# Fitting a nanobody to a helical face of a DUF4296 protein

A surface that mixes acidic side chains with greasy ones poses a double problem: a binder must cover the hydrophobic patches without leaving nearby carboxylates short of hydrogen-bond partners. The mostly helical site on this DUF4296 domain-containing protein from Pontibacter was such a surface.

Target sequence: MIPQPKMVRILADIHTVEALIEQHVSYPDTALMVFNKEQADILEKHGVKQEEFKATYDYYLNHIAEMDKLYEIVVDTLSVRESKEQAAQGIQPQEQDPAPAGPVPPTVN

Starting nanobody (VHH) sequence: EVQLVESGGGVVQPGRSLRLSCAASGFTVRYNYMSWVRQAPGKGLEWIGDISPIGSIRYNPSLKSLVTISRDDSTNTLYLQMNSLRAEDTAIYYCAKSEPLTRYVPDLWGKGTLVTVSS

Predicted structure:
């Protein structure tokens, strides 16, 4: 089991990279290959194996109340990252909605 | 029992709209990569689009203006809205669930629902 703080960082990294690939890679097959490579690199950076990550994600899939809490933090983390990126480019950050339940609108398109 | 069941297919006239549903049981749609794929008669599979656990939606660029994917967490259901339907949109429409780490690697498919666009 990966601890929740590390799980948050891994998922936030994965979704950040996913959004970057969508912005820069036009062909779906190429995007998939890049995504798979970047995902593997993220797991290695955090010192976790794919099996360990998959087992932890499957635990959360079977404990939805815990998954809701996990993804609330992931969404908050992504919102902070987007605000910092906008500020670094001179763009004013927008207020993010609270994530009490349900998925976040696609702000990481 | 873990399954996906598509519905809402049928015969529609060109220019009309149609909404397909994909009801999931045995797992939660919200935290899985879910996709729509279609197969026209005599053709291969064509990816329509997908939705991520954070709600990020991607579309096949050639279909982007014609389709909308959405998800209703309270009913555990995935939707495909199709507008301005054409004869070339005649196909069997499938929903699929993918593994968390391997996008576009389906590990569960629905039975499909037939959409026929005909006058």
């Amino acid at each position: 089991m990966i601890p929740q703080p590390k799980m948050v960082r891994i998922l936030a990294d994965i979704h950040t990279v996913e959004a970057l690939i969508e912005q820069h890679v036009s062909y779906p097959d190429t995007a998939l290959m890049v995504f798979n490579k970047e995902q593997a690199d993220i797991l290695e950076k955090h010192g976790v194996k794919q099996e360990e990550f998959k087992a932890t994600y499957d635990y959360y899939l079977n404990h939805i109340a815990e998954m809701d809490k996990l993804y609330e933090i992931v969404v908050d983390t992504l919102s902070v990252r987007e605000s910092k990126e906008q500020a670094a480019q001179g763009i004013q950050p927008q207020e993010q909605d609270p994530a009490p339940a349900g998925p976040v609108p696609p702000t990481v398109n | 029992e873990v399954q996906l069941v598509e519905s809402g297919g049928g015969v529609v006239q060109p220019g009309r709209s149609l909404r397909l549903s994909c009801a999931a049981s045995g797992f939660t749609v919200r935290y899985n990569y879910m996709s729509w794929v279609r197969q026209a008669p005599g053709k291969g599979l064509e990816w329509i689009g997908d939705i991520s656990p954070i709600g990020s939606i991607r579309y096949n660029p050639s279909l982007k203006s014609l389709v909308t994917i959405s998800r209703d967490d309270s009913t555990n259901t995935l939707y495909l809205q199709m507008n301005s339907l054409r004869a070339e949109d005649t196909a069997i429409y499938y929903c699929a669930k993918s593994e968390p780490l391997t996008r576009y690697v389906p590990d569960l498919w629905g039975k499909g629902t037939l959409v026929t666009v005909s006058s």

All structures and binding effects described here were computed, and none was measured. Residues are numbered sequentially along each chain, with no antibody numbering scheme. Each design was made from the running best, initially the starting nanobody, and compared with it.

## The three binding loops

Y31→N + R58→K + L101→Q sharply decreased predicted affinity. In the starting nanobody, Y31 of CDR1 lay against target I64, M67 and Y71 and hydrogen-bonded to target D68. R58 of CDR2 rested on target E22, and L101 of CDR3 on target F53 and K54. The variant could not be placed reliably, so lost hydrophobic contact was only a plausible explanation.

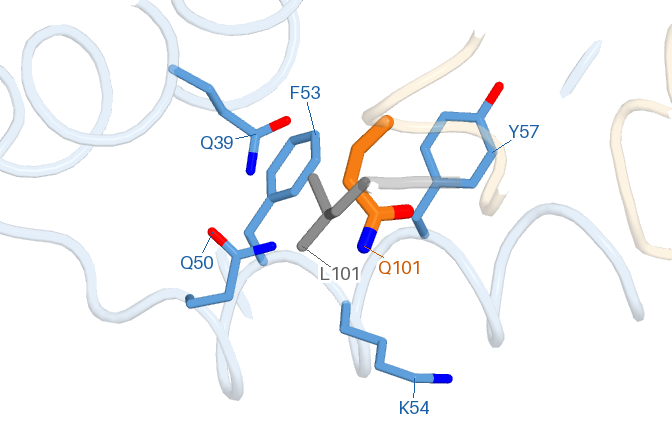
Binder L101→Q is shown with the old side chain gray, the new one orange, and target Q39, Q50, F53, K54 and Y57 blue. Here and below, any dashes link polar atoms that lie close in one sampled model; the discussion ignores those that don't recur across predictions.

Y33→R + S56→V was predicted to be damaging. Binder Y33 had both leaned on and hydrogen-bonded to target E18. Arginine formed a salt bridge instead, and the pose moved, while binder position 56 only grazed target E22 before and after. The new charge pair may not have repaid the loss of the ring's fit.

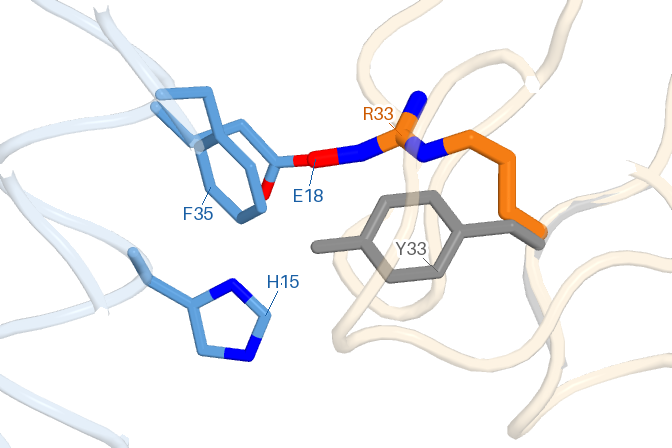
Binder Y33→R is shown with target H15, E18 and F35.

R30→E + P53→S was expected to reduce affinity greatly. Binder P53 had sat against target H15 and Y71, whereas R30 only brushed target D68. No dependable pose emerged. Serine may have loosened CDR2 by removing proline's rigid ring, and glutamate may have been unwelcome near an aspartate.

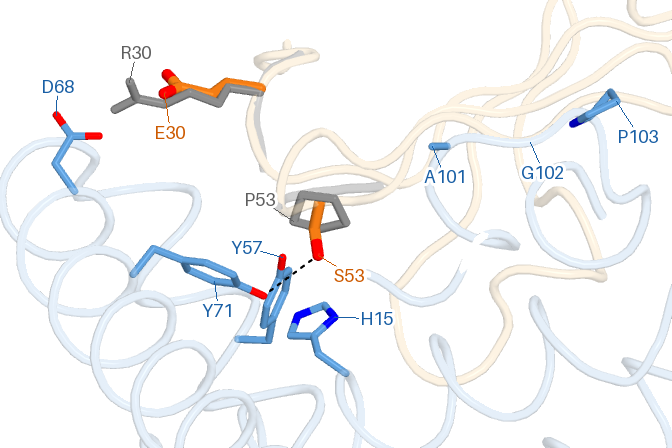
Binder P53→S and R30→E appear with target residues including H15, Y57, D68 and Y71.

With I54→H + T102→L, predicted affinity decreased. Binder I54 had covered target H15, Y71 and L78, while T102 scarcely reached target N36. The new binding geometry was uncertain, although a polar imidazole seemed a poor match for the largely hydrophobic patch beneath position 54.

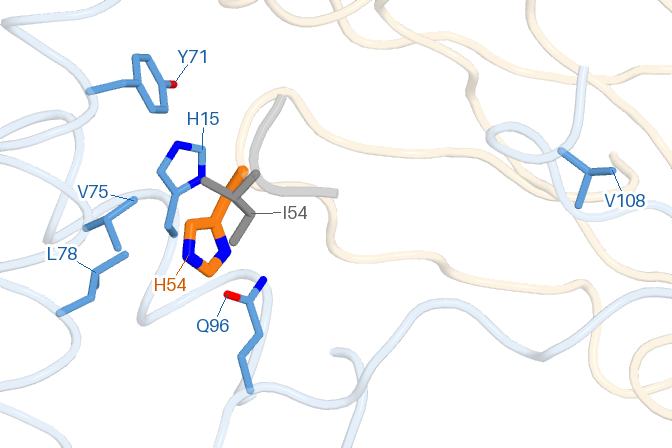
Binder I54→H appears with target residues including H15, Y71, V75 and L78.

R30→H + G55→V was expected to reduce affinity. Binder R30's marginal contact with target D68 disappeared, and position 55 made no consistent contact as either residue. The contacts did not explain the result, and the starting nanobody remained the running best.

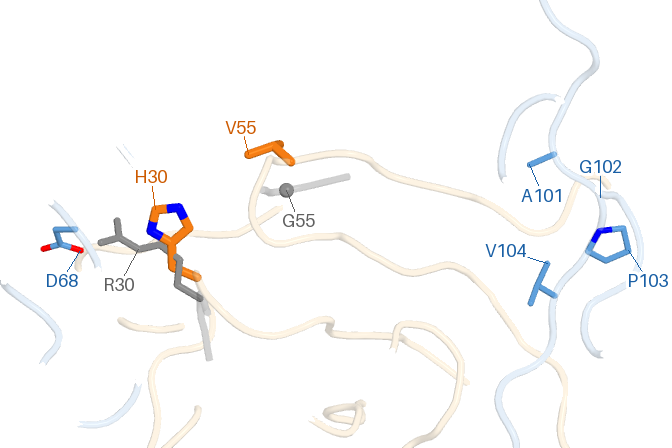
Binder R30→H and G55→V are drawn with target D68 and A101 through V104.

## Around target E18, L61 and F53

N32→F + S52→N increased predicted affinity and became the running best. Both binder positions had been only marginally engaged. Now F32 lay against target L61, and N52 hydrogen-bonded to target E18. The pose shifted, separating binder W47 from target P28 and binder R103 from target F35. Pairing a ring with a leucine and a donor with a carboxylate probably outweighed those losses, though neither substitution was tested alone.

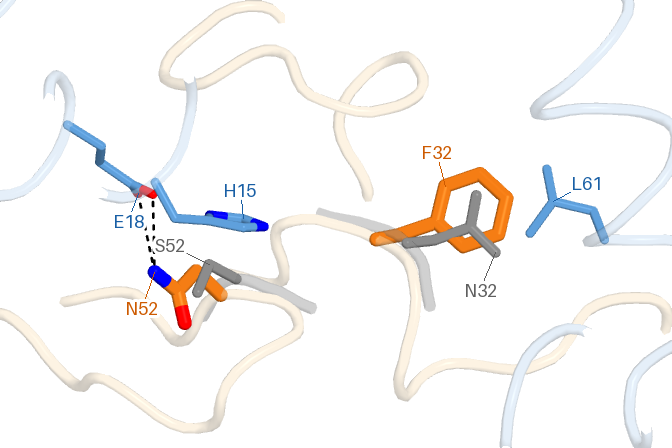
Binder S52→N and N32→F are shown with target H15, E18 and L61.

P100→I + T102→V was predicted to be advantageous and was carried forward. Binder P100 had contacted target Y57 and L61; isoleucine settled against target F53 and Y57, while V102 only skimmed target F35. A branched hydrocarbon plausibly suited that aromatic pair.

The whole nanobody also moved. Binder W47 and R103 regained their contacts with target P28 and F35, and binder R58 hydrogen-bonded to the backbone of target V25. In exchange, binder L101 lost its backbone hydrogen bond to target Q39, and binder R103 its salt bridge to target E18.

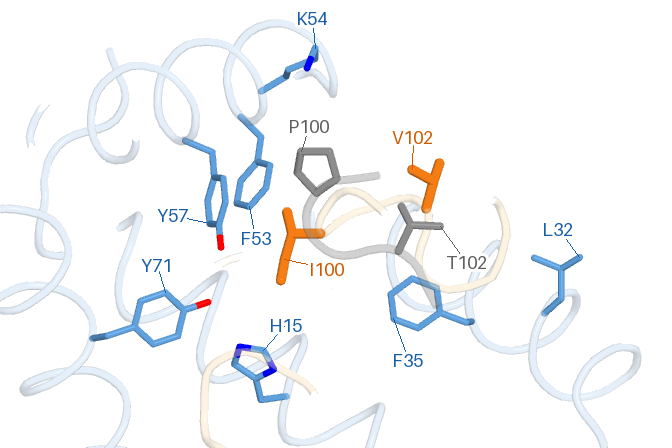
Binder P100→I and T102→V appear with target residues including F35, F53 and Y57.

After F32→N + N52→D, predicted affinity fell steeply. Binder N32 hardly reached target L61, and D52 placed a negative charge beside target E18, where asparagine had made a hydrogen bond. Repulsion and lost hydrophobic cover probably both mattered, even though binder R103 recovered its salt bridge to E18 in the altered pose.

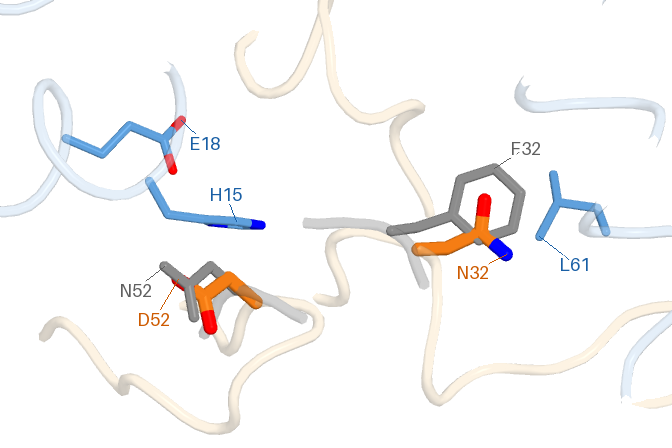
Binder N52→D and F32→N are drawn with target H15, E18 and L61.

## CDR2 and the target's glutamates

N52→S + I54→L + R58→S was expected to enhance affinity and became the running best. Binder S52 kept the hydrogen bond to target E18. L54 stayed on target H15 and Y71 but lacked isoleucine's contacts with V75 and L78. Binder S58 hydrogen-bonded to target E22, replacing an arginine that had lain along it and bonded to the backbone of target V25. Binder Y104 also gained target F35. Small hydroxyl donors may have fitted these glutamates well, but the credit could not be divided.

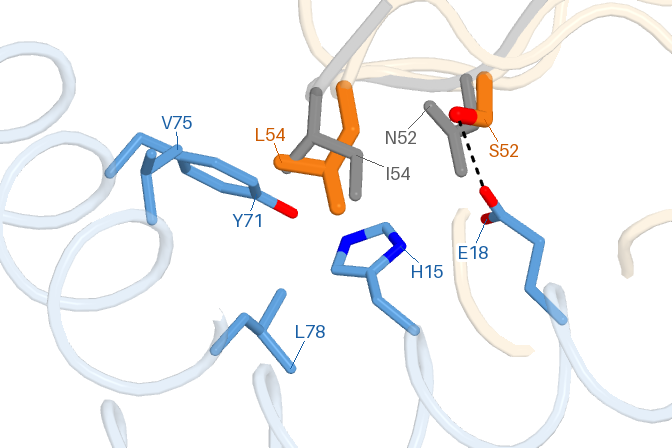
Binder I54→L and N52→S are shown with target H15, E18, Y71, V75 and L78.

P53→W + S58→Y + V105→T was predicted to be severely damaging. Binder W53 left target H15 and touched L11, Y71 and V74. Binder Y58 spread across target E22, P28, A31 and F35, hydrogen-bonding to the V25 backbone instead of E22, while T105 had no stable partner. The larger rings may have displaced the nanobody, since binder T28, Y31 and S52 lost their respective interactions with target I64, Y71 and E18.

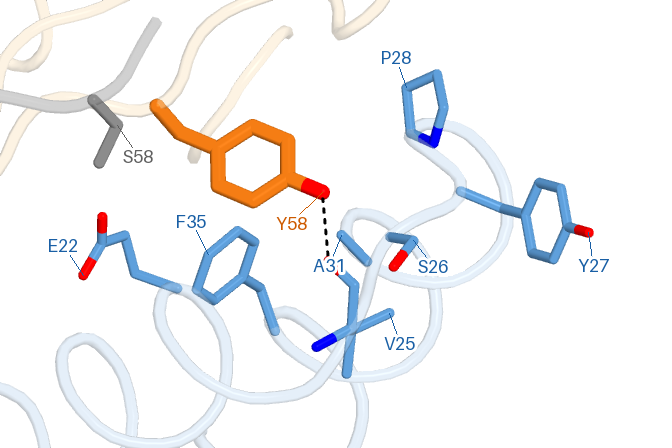
Binder S58→Y appears with target residues including E22, V25, P28, A31 and F35.

A large decrease in predicted affinity followed S58→N + R103→H. Binder N58 touched target E22 without serine's hydrogen bond. H103 kept contact with target F35 and bonded to target E18, but binder Y33 and S52 both lost their bonds to that glutamate. The histidine may have competed with better-placed donors.

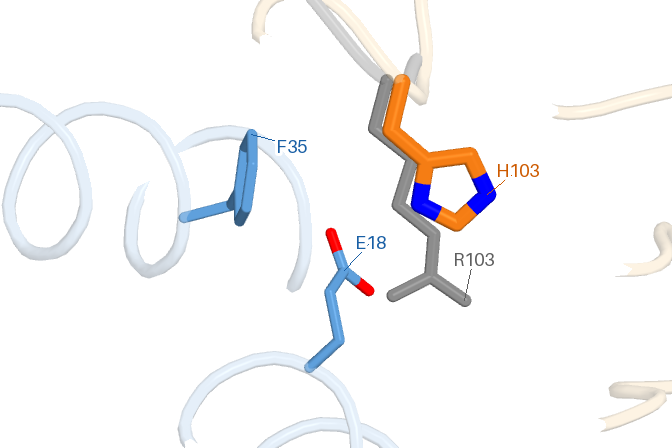
Binder R103→H is drawn with target E18 and F35.

S52→D + P106→F was expected to reduce affinity substantially. Binder D52 lost the hydrogen bond to target E18 and only grazed H15, while binder position 106 made no lasting contact either way. The pose changed, drawing binder I100 away from target F53. This second result with aspartate at position 52 strengthened the inference that an acid was unsuitable near target E18.

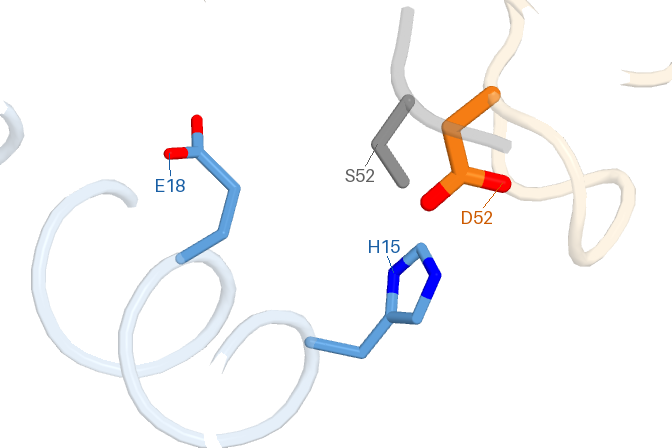
Binder S52→D is shown with target H15 and E18.

## The hydrophobic patches and their polar edges

Y31→M + R103→L greatly decreased predicted affinity. Binder Y31 had nestled among target Y57, I64, M67 and Y71 and hydrogen-bonded to D68, while binder R103 lay against target F35. The variant had no trustworthy pose. Methionine offered neither a flat ring nor a hydroxyl, a plausible cost, but the loss of arginine could also have contributed.

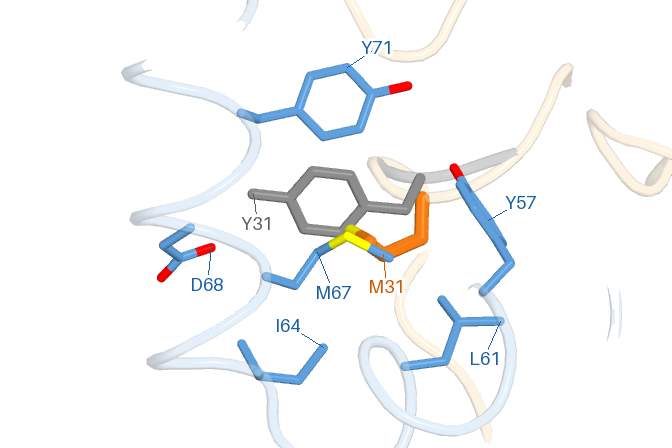
Binder Y31→M, with the variant laid onto the earlier design's pose, appears with target Y57, L61, I64, M67, D68 and Y71.

S58→T + V102→F was predicted to be damaging. Binder T58 preserved the hydrogen bond to target E22 and pressed against that residue. F102 reached target Q50, whereas valine had lightly touched target F35. With no substantial interaction lost, the contacts left this decrease unexplained.

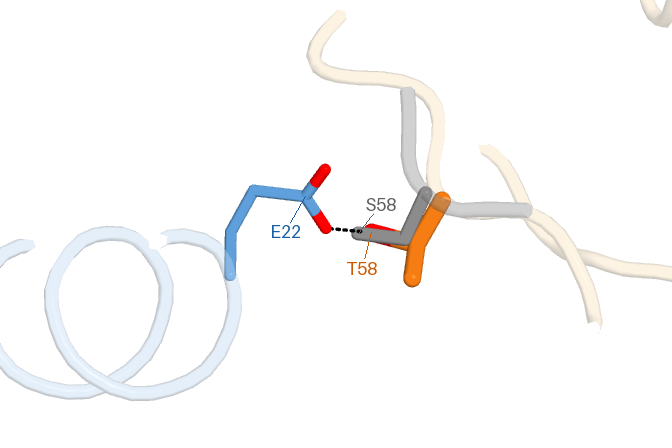
Binder S58→T is shown beside target E22.

With S56→G + S58→R + I100→P, predicted affinity dropped sharply. Binder G56 lost a faint contact with target E18, R58 met target E22 without a hydrogen bond, and P100 exchanged target F53 for L61 while keeping Y57. The shifted pose also broke binder S52's bond to target E18 and binder E99's salt bridge to target K54. Restoring these starting residues at positions 58 and 100 probably undid earlier gains.

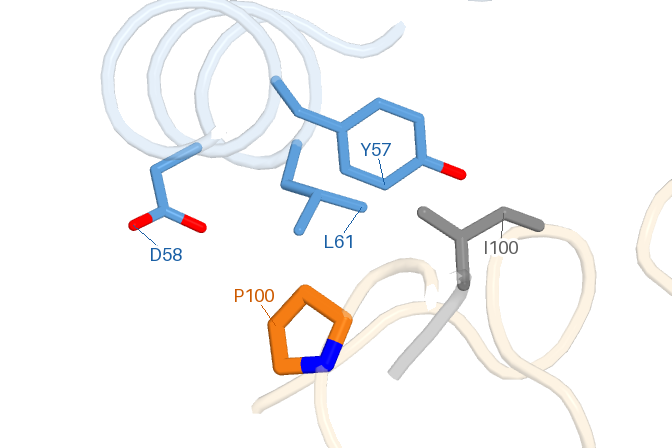
Binder I100→P, with the old binder laid onto the new pose, appears with target Y57, D58 and L61.

T28→W + L101→W + V105→F was expected to reduce affinity markedly. Binder W28 kept target I64 and added target P106 and T107, and binder F105 engaged target L32 more fully. Binder W101 gave up target Q39 and L43 for K54 and Y57. The nanobody moved, bringing its E99 close to target D58, so the added bulk may have forced an unfavorable meeting of acids.

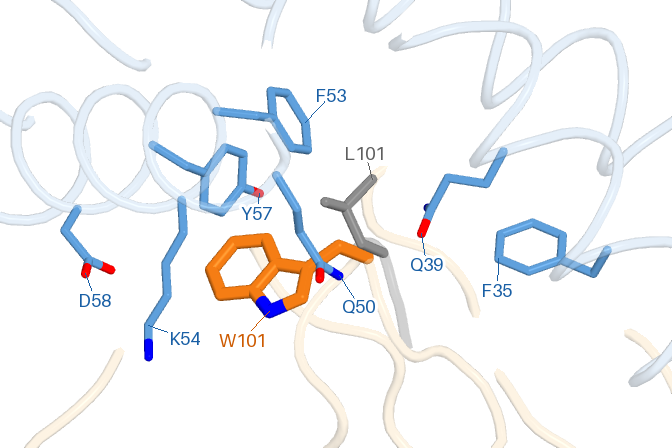
Binder L101→W is drawn with target residues including Q39, Q50, F53, K54, Y57 and D58.

F32→N + I57→T + S58→N decreased predicted affinity. Binder N32 largely withdrew from target L61, T57 lost a slight contact with target E22, and N58 touched E22 without hydrogen-bonding. That glutamate gained a hydrogen bond from binder S56 and a salt bridge with binder R103, which apparently did not compensate.

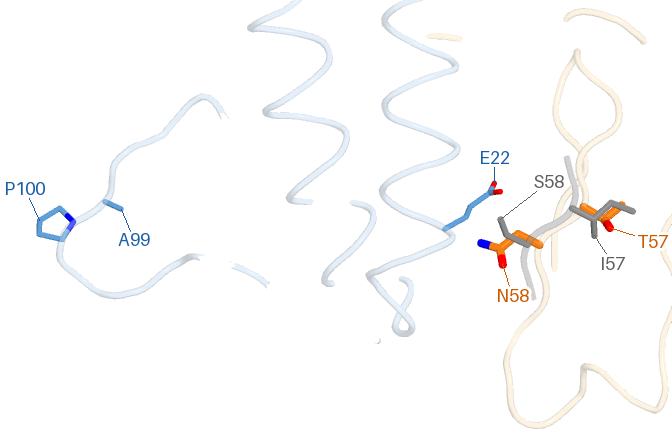
Binder S58→N and I57→T are shown with target E22, A99 and P100.

G55→A + I100→L was predicted to be highly damaging. Binder L100 met the same target F53 and Y57 as isoleucine, and position 55 still had no steady partner. Target F35 exchanged binder Y104 for Y33, and binder L101 regained its backbone bond to target Q39. These changes did not account for so large a decrease. One possibility was that CDR2 needed glycine's backbone freedom, consistent with the earlier design carrying valine there.

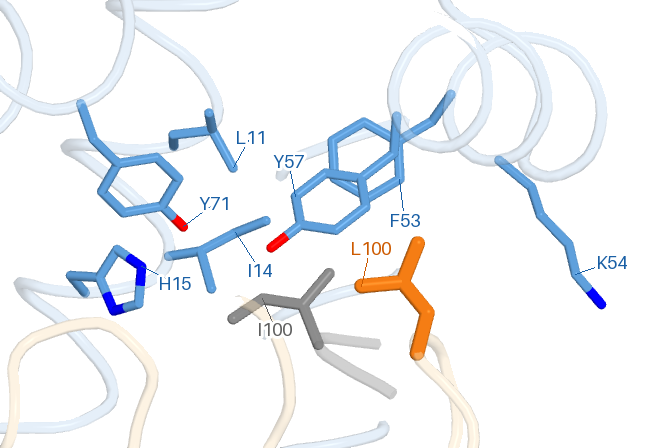
Binder I100→L appears with target residues including I14, F53, Y57 and Y71.

## The whole interface

The best design overall came from the N52→S + I54→L + R58→S step. Relative to the start it carried N32→F + I54→L + R58→S + P100→I + T102→V, with position 52 back at serine. Its predicted affinity was far higher than the starting nanobody's, and its interface was modelled with confidence.

Final sequence: EVQLVESGGGVVQPGRSLRLSCAASGFTVRYFYMSWVRQAPGKGLEWIGDISPLGSISYNPSLKSLVTISRDDSTNTLYLQMNSLRAEDTAIYYCAKSEILVRYVPDLWGKGTLVTVSS

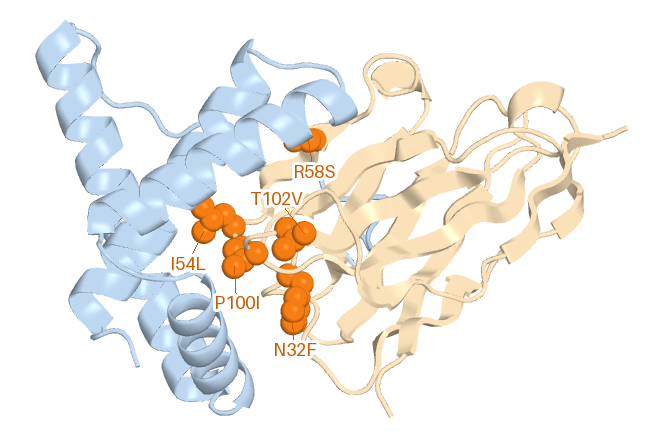
The whole final complex is shown with the target pale blue, the binder pale orange, and side chains that differ from the start as orange spheres.

Because substitutions always came in groups, the preferences at single positions remained inferences. On the hydrophobic patches, the predictions favored aromatic residues in CDR1: Y31 among target Y57, I64, M67 and Y71, and F32 against target L61. In CDR2 they favored P53 and an aliphatic residue at position 54 over target H15 and Y71. In CDR3 they favored I100 and L101 around target F53, with binder R103 and Y104 covering target F35.

At the target's acids, the predictions favored neutral hydrogen-bond donors: binder Y31 for D68, binder Y33 and a serine or asparagine at position 52 for E18, and binder S58 for E22. The best design kept the salt bridge from binder E99 to target K54, but new salt bridges to the glutamates did not accompany predicted gains. The predictions argued against an acid at binder position 52, against replacing binder G55, and against bulky rings at binder positions 53, 58 and 101, even where those rings found new surface to touch.